User: A lone tyrosine on a strand stands out among the helix and loop residues of one patch on a DUF2007 domain-containing protein from Bacteroidota. That protein is the target, and the binder is a nanobody.

Target: MKENWIKIYSSQDLVKVKIAEDVLKQNGIESHILNKPDSMLPMLGEAELYTLPEKAEAARKVLQENDMLD

Starting nanobody: QVKLEESGGGSVQAGGSLRLSCAASGHISIRLTMGWFRQVPGKEREGVARINSVFDRTWYADSVRDRFTISQDNAKNTVYLQMNSLKLEDTAIYYCTLRTLSVYGPDGLYDVWGQGTQVTVSS

Structure prediction before any mutation:
């Protein structure tokens, strides 16, 4: 399942990624966080948000409507 | 429960300016978006401007872009709408809105609305 998932959002601020995941959940869209800390420069670490390919357009629309993207 | 207090509405001549304020009070879990909708009686409400302080994003309707500016004072849980170069078509009831996310419940994402404030632009 997660092997075919695609990244729809990322941020160095894990709180933002967790909020985006919760907003998708409230809209019935499944997602998963992959946290990638940077071992030498912690401030450069990233959390990434993934969803199913067939849900990606809907997920981006939900995030955009909640002013979480461009 | 969350309450929104609106102020700053009133009457102004075309070309003039007004500044709306909206202060949020009560228990707010995560404040995502605050902003403004407006409604001309007999028409659907339309979004005017909003700000998402967590994601540092602002949004403006095309009809108000470059004339209106939304800003915030996070210490006061308050947003402001500076309305410049007002036109007759800006006459409407302006409603403050807040979208909040609770991380602990089945109703995690919901909207709060103010009672509305009248803005009237005359020639």
């Amino acid at each position: 399942m997660k092997e075919n998932w695609i990244k729809i959002y990322s941020s160095q601020d894990l709180v933002k990624v967790k909020i985006a995941e919760d907003v998708l959940k409230q809209n019935g869209i499944e997602s998963h966080i992959l946290n990638k800390p940077d071992s030498m420069l912690p401030m450069l670490g990233e959390a990434e948000l993934y969803t199913l390919p067939e849900k990606a357009e809907a997920a981006r629309k939900v995030l955009q409507e909640n002013d979480m993207l461009d | 429960q969350v309450k929104l207090e609106e102020s700053g509405g009133g009457s102004v001549q075309a070309g003039g300016s007004l500044r709306l304020s909206c202060a949020a009070s009560g228990h707010i879990s995560i404040r995502l978006t605050m902003g403004w909708f407006r409604q001309v009686p007999g028409k659907e409400r339309e979004g005017v401007a909003r700000i998402n302080s967590v994601f540092d994003r602002t949004w403006y309707a095309d009809s108000v872009r470059d004339r209106f500016t939304i800003s915030q004072d996070n210490a006061k849980n308050t947003v402001y709408l500076q309305m410049n170069s007002l036109k007759l078509e800006d006459t409407a009831i302006y409603y403050c809105t807040l979208r909040t996310l609770s991380v602990y419940g089945p109703d995690g994402l919901y909207d709060v609305w103010g009672q509305g404030t009248q803005v009237t632009v005359s020639s």

How should I read comparisons between designs?

Advisor: Every structure and outcome here is computed by a model, and none comes from a binding experiment. Each candidate is compared with the parent sequence, meaning the best design so far. Numbering runs sequentially along each chain, with no antibody scheme, and all swaps are in the nanobody.

User: What happens with F55D in CDR2 and P106F in CDR3?

Advisor: The candidate ranks lower. It trades an aromatic ring for a charge and a rigid proline for a ring. Neither it nor the starting design docks reliably, so contacts offer no explanation.

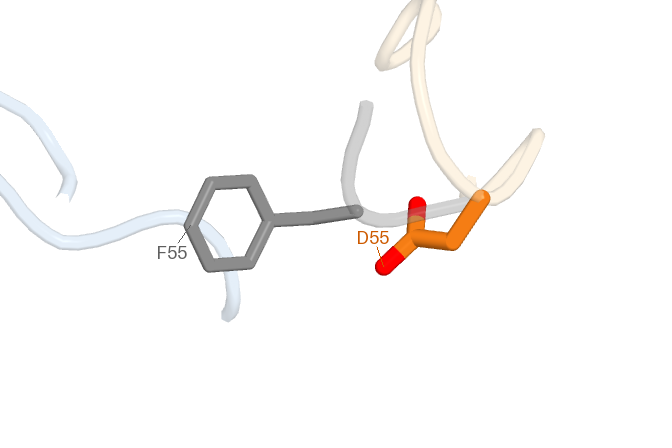
F55D, with the old binder overlaid on the new pose and no target residue in range; close-ups show old side chains gray, new ones orange and target residues blue. The close-ups each come from a single predicted structure, whose polar contacts are dashed; some don't hold up in repeat predictions, and the text doesn't count them.

User: And N52L in CDR2 with L109V in CDR3?

Advisor: Predicted binding is reduced. Position 52 loses a polar amide and position 109 shortens, but with both poses uncertain, the cause is unclear.

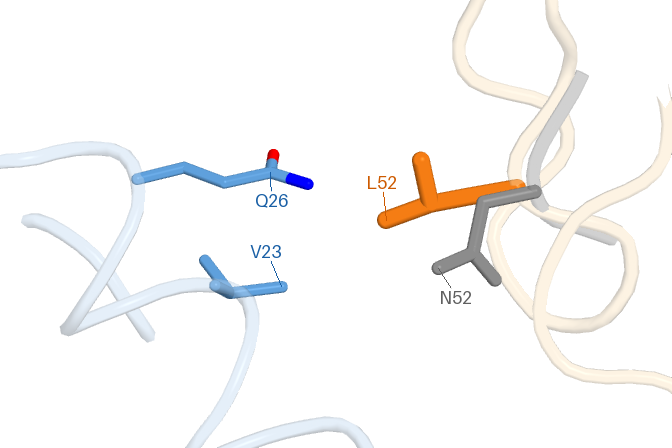
N52L near target V23 and Q26, with the old binder overlaid on the new pose.

User: What about F55R alone?

Advisor: It is predicted to be harmful. The starting design does better with phenylalanine here than with a flexible, positive side chain, though there are no dependable contacts to say why.

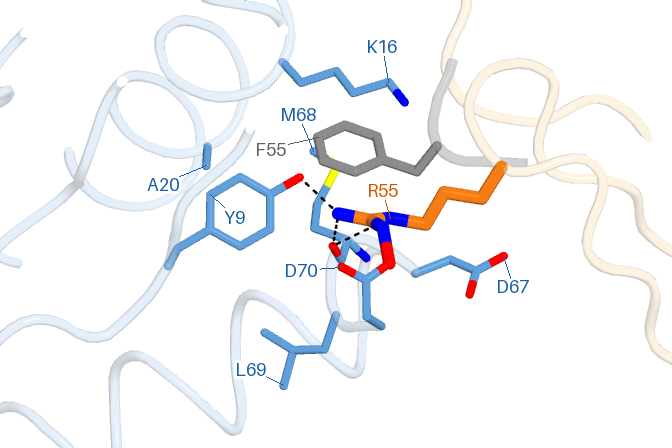
F55R with target Y9, K16, A20 and D67 through D70.

User: How do N52D and W59V in CDR2 fare?

Advisor: They rank lower. An amide becomes an acid and a large ring disappears, while the placement stays unresolved. The starting design remains the parent sequence.

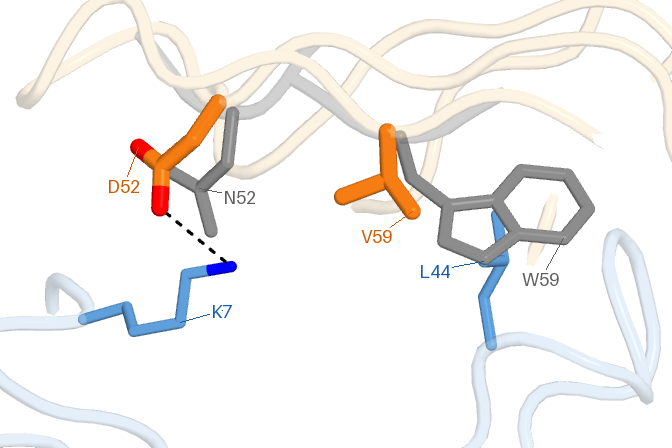
N52D and W59V with target K7 and L44, the old binder overlaid on the new pose.

User: What do S102D and D107N do in CDR3?

Advisor: Predicted binding is improved, and this becomes the parent sequence. A credible pose now appears, with CDR2 against the target's C-terminal loop and CDR3 beside the helix bearing target D22 and Q26. Neither new residue touches the target consistently. Moving the negative charge may favor a useful CDR3 shape, but that is an inference about the pair.

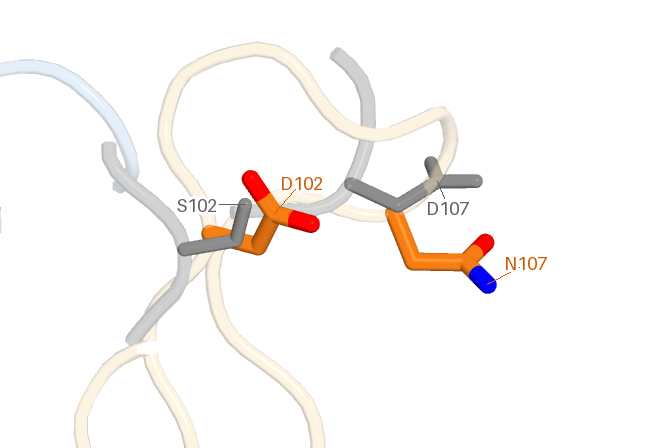
S102D and D107N, with no target residue close enough to draw.

User: What does N52L do alone in this background?

Advisor: It makes a much poorer predicted binder. Binder N52 hydrogen bonds to the backbone of target N66 and D67 and rests against D67. Leucine is similar in size but its side chain cannot form those bonds, which probably explains why the pose becomes unreliable.

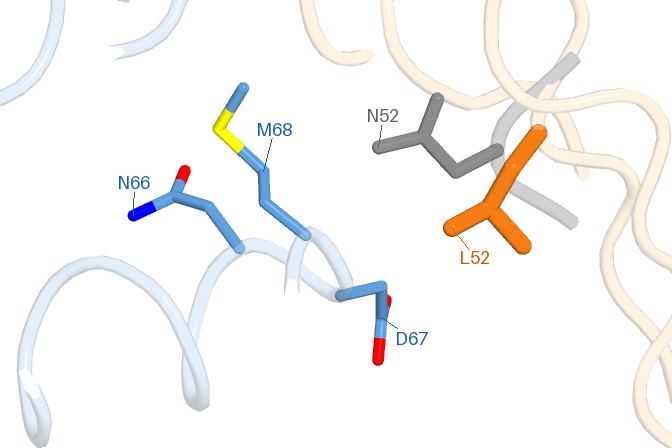
N52L with target N66, D67 and M68.

User: And F55I with D56Q in CDR2?

Advisor: The predicted effect is negative. Binder F55 nestles among target Y9, K16, I19 and M68, while binder D56 only grazes K16. The candidate has no dependable pose. Isoleucine may fill that largely hydrophobic pocket less well than a flat ring, though the lost charge at 56 could also matter.

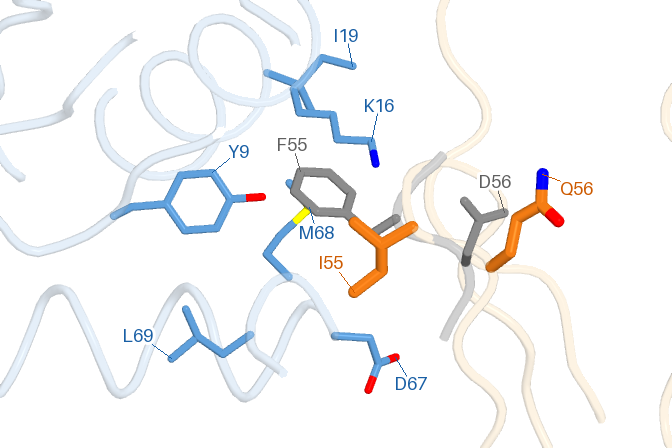
F55I and D56Q with target Y9, K16, I19, D67, M68 and L69.

User: How about L32P in CDR1 and R50K in CDR2?

Advisor: That ranks far lower. In the parent sequence, L32 leans on target N66 and M68, and R50 forms a salt bridge with target D67. The modelled docking now becomes uncertain. Proline could distort the loop, and lysine keeps the charge without arginine's reach, so either could be responsible.

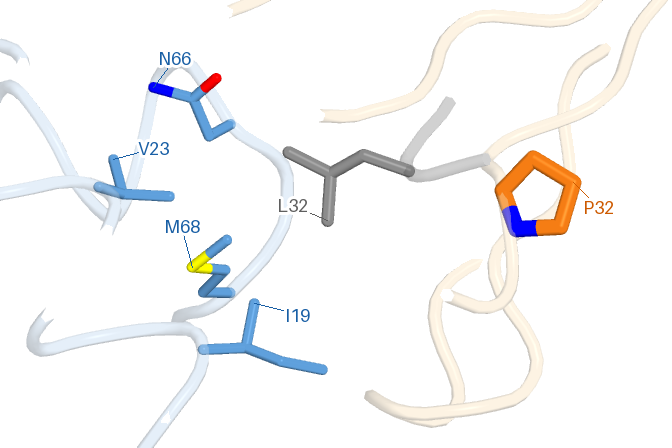
L32P with target I19, V23, N66 and M68.

User: What if T33S in CDR1 accompanies N52L?

Advisor: Predicted binding is sharply reduced, and no clear pose survives. Binder T33 only brushes target N66 and D67, whereas N52 bonds to their backbone. N52L is already very damaging alone, so this shows only that serine does not rescue it.

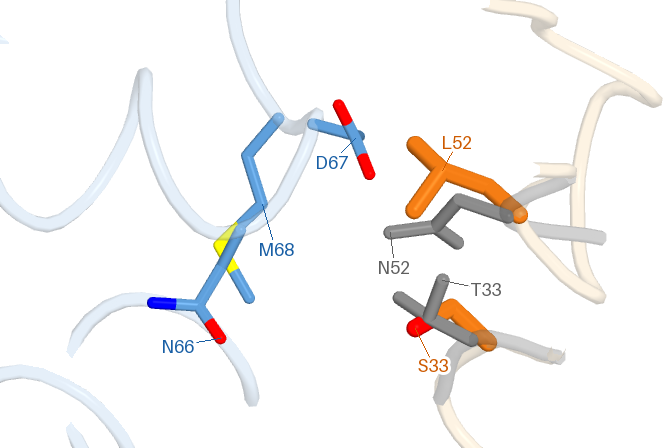
N52L and T33S, overlaid on the earlier design's pose, with target N66, D67 and M68.

User: What about R57Y in CDR2 with L101M in CDR3?

Advisor: The candidate is a poorer predicted binder, and its placement is uncertain. Binder R57 lies along target D67 and L69 and forms a salt bridge with D70, which tyrosine cannot do. Binder L101 lightly touches target I19, D22, V23 and Q26. The lost charge is a plausible cause, but it is not isolated.

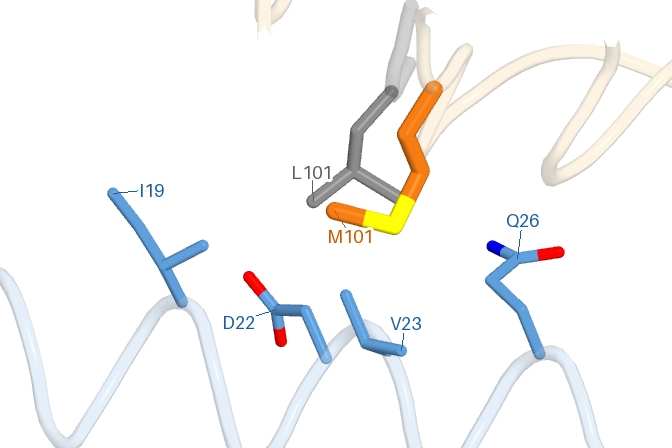
L101M with target I19, D22, V23 and Q26.

User: And V103W with G108D in CDR3?

Advisor: Together they are predicted to be very harmful. Binder V103 sits against target D22, and G108 skims target Q26. Both swaps add bulk close to the helix, and one adds an acid, so crowding or repulsion may explain the loss of a trustworthy pose.

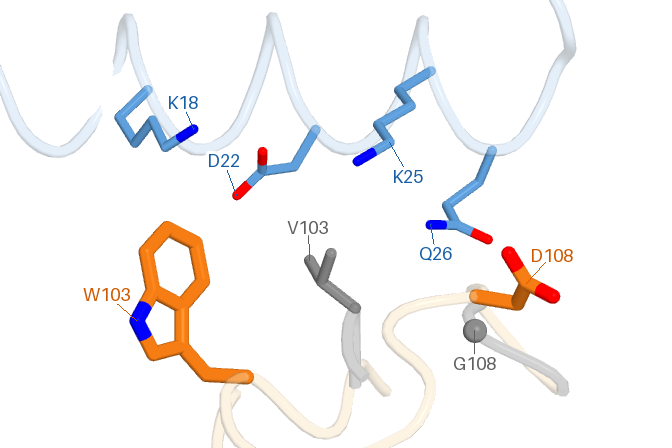
V103W and G108D, overlaid on the earlier design's pose, with target K18, D22, K25 and Q26.

User: How do D56Y in CDR2 and R99L in CDR3 compare?

Advisor: They rank far lower, without a settled pose. Binder R99 hydrogen bonds to target N66, which a leucine side chain cannot do. Binder D56 has only marginal contact with target K16, although a bulky tyrosine there could contribute too.

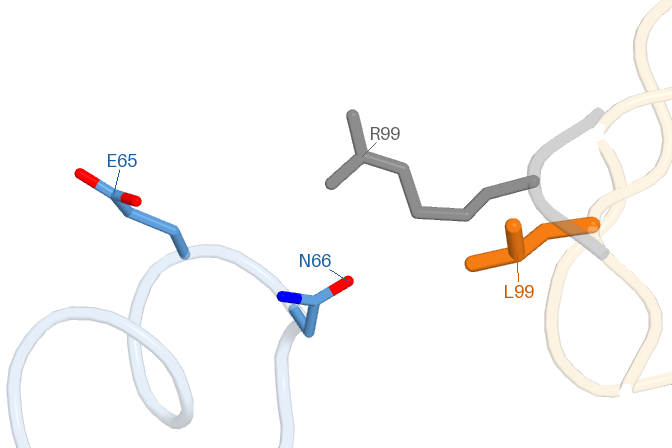
R99L with target E65 and N66.

User: What happens with V103P and G105I in CDR3?

Advisor: The predicted effect is positive, and both carry forward. P103 keeps valine's contact with target D22. Where G105 had no lasting contact, I105 hydrogen bonds through its backbone to target Q26, and the backbones of binder D102, N107 and G108 gain bonds to Q26 too. Adding proline and removing glycine both restrict a loop, so the pair may hold CDR3 in a shape that cradles the glutamine.

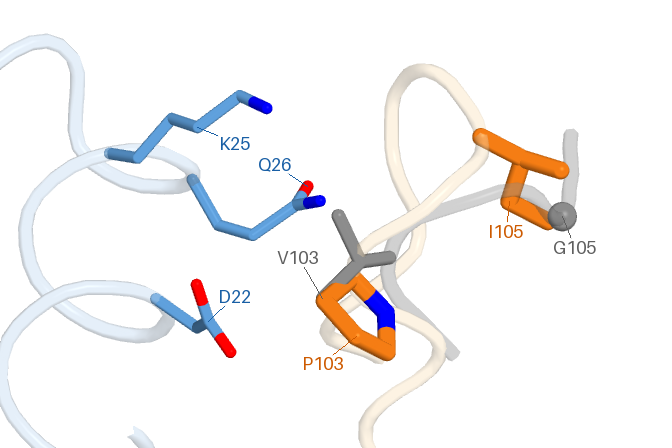
V103P and G105I with target D22, K25 and Q26.

User: What about R50Q and F55Y in CDR2?

Advisor: Predicted binding is greatly reduced, and the docking becomes doubtful. Glutamine lacks the charge for binder R50's salt bridge with target D67. Tyrosine adds a hydroxyl to the ring seated among target Y9, K16, I19 and M68, where it may fit poorly. Their separate costs are unknown.

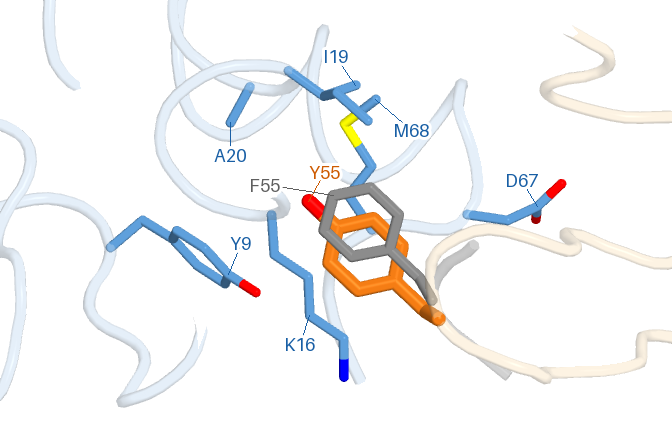
F55Y, overlaid on the earlier design's pose, with target Y9, K16, I19, A20, D67 and M68.

User: And I30L in CDR1 with N107H in CDR3?

Advisor: This is a much poorer predicted binder, with no reliable placement. Binder I30 rests on target I19, and N107 bonds through its backbone to target Q26. Leucine branches differently and histidine is bulkier, so either might disturb the fit, but the contacts don't explain so large a drop.

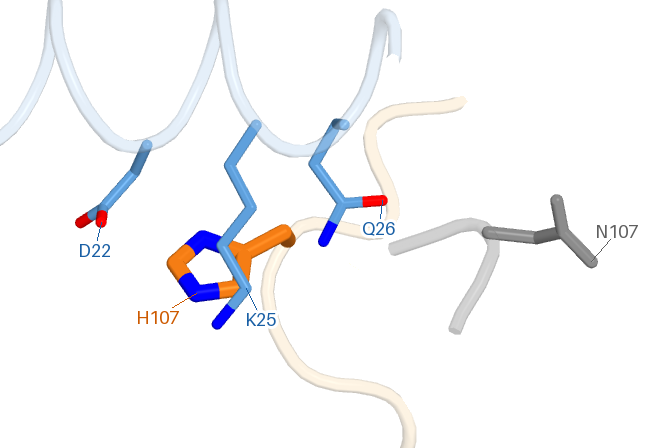
N107H, overlaid on the earlier design's pose, with target D22, K25 and Q26.

User: What does L101Q do alone in CDR3?

Advisor: It ranks far lower. Binder L101 now presses against target Q26, and with glutamine there the model cannot settle on a pose. Leucine's nonpolar shape probably suits this helix face, which includes target I19 and V23, better than an amide needing hydrogen bond partners.

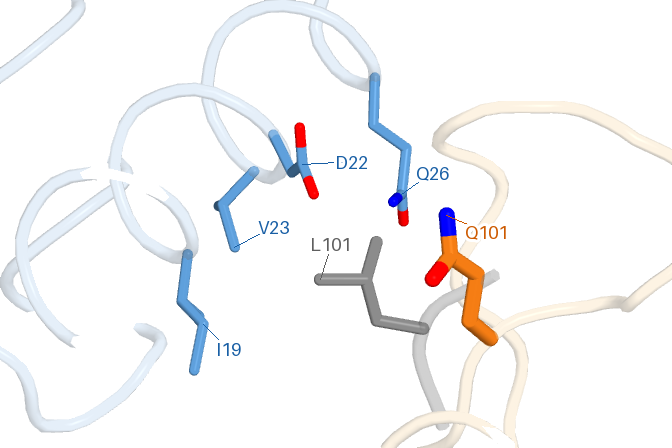
L101Q with target I19, D22, V23 and Q26.

User: And its neighbor, T100I?

Advisor: That swap is predicted to be helpful and joins the parent sequence. Neither threonine nor isoleucine makes lasting contact with the target. Binder L101 gains contact with target D22, while binder R57 stops lying against target D70. The benefit looks indirect, perhaps through how the loop presents L101.

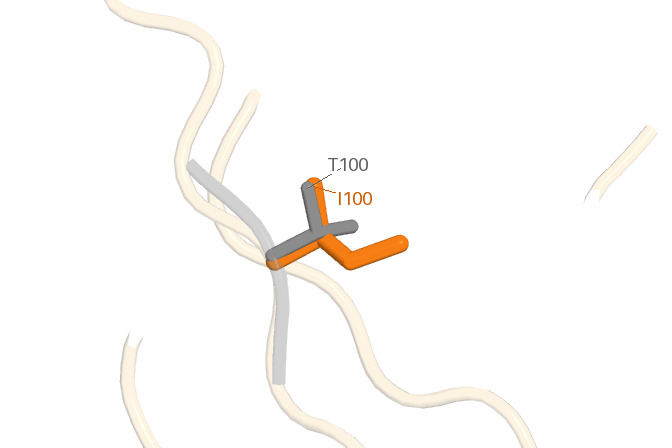
T100I, with no target residue close enough to draw.

User: What about V54I and T58I in CDR2?

Advisor: The candidate ranks higher, and both swaps are kept. I54 rests on target I19 as valine does, with an extra carbon that may improve the fit. Position 58 has no persistent target contact either way. Binder N52 picks up a bond to the backbone of target D67, and binder L32 loses contact with target M68. Neither swap can take sole credit.

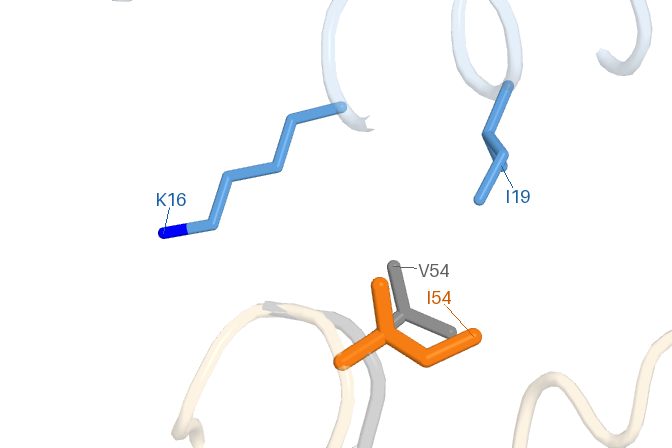
V54I with target K16 and I19.

User: How do R99H and N107G fare in CDR3?

Advisor: Predicted binding is reduced, so the parent sequence stays. H99 retains the hydrogen bond to target N66, and G107 retains the backbone bond to target Q26. Binder T33 gains a bond to target D67, while L32 loses contact with target N66. These small shifts don't clearly explain the result, though glycine may loosen the loop.

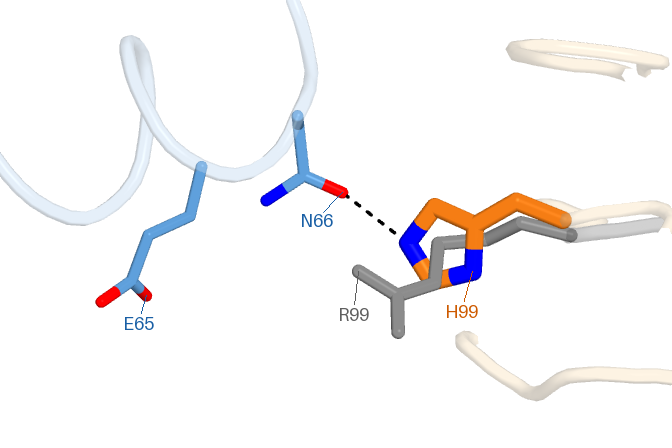
R99H with target E65 and N66.

User: Which design is best overall?

Advisor: The one carrying V54I, T58I, T100I, S102D, V103P, G105I and D107N. It ranks far higher than the start, and its interface is predicted with confidence.

Final nanobody: QVKLEESGGGSVQAGGSLRLSCAASGHISIRLTMGWFRQVPGKEREGVARINSIFDRIWYADSVRDRFTISQDNAKNTVYLQMNSLKLEDTAIYYCTLRILDPYIPNGLYDVWGQGTQVTVSS

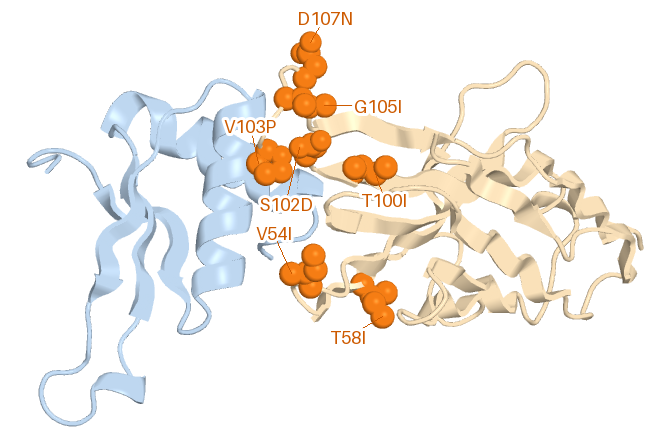
The whole final complex, with the target pale blue, the binder pale orange and side chains that differ from the start as orange spheres.

User: So what does this target want from a binder?

Advisor: The predictions favor complementing three areas. At the pocket formed by target Y9, K16, I19 and M68, they favor binder F55, with hydrophobic I54 beside it on target I19.

At the target's C-terminal end, they favor polar and positive partners. Binder N52 bonds to the backbone of target N66 and D67, and arginines at binder positions 50 and 57 pair with target D67 and D70. Binder R99 bonds to target N66, and L32 rests against it.

Along the helix, they favor nonpolar binder L101 against target D22 and V23, P103 against D22, and L109 against Q26. The CDR3 backbone at 102, 105, 107 and 108 bonds to target Q26, so loop shape seems to matter as much as side chains, and even the noncontacting I100 helps.

The clearest things to avoid are leucine at binder position 52 and glutamine at 101. Replacing F55 or the three arginines, or adding bulk at 103 and 108, also fares poorly in the predictions, though that evidence comes mostly from paired swaps.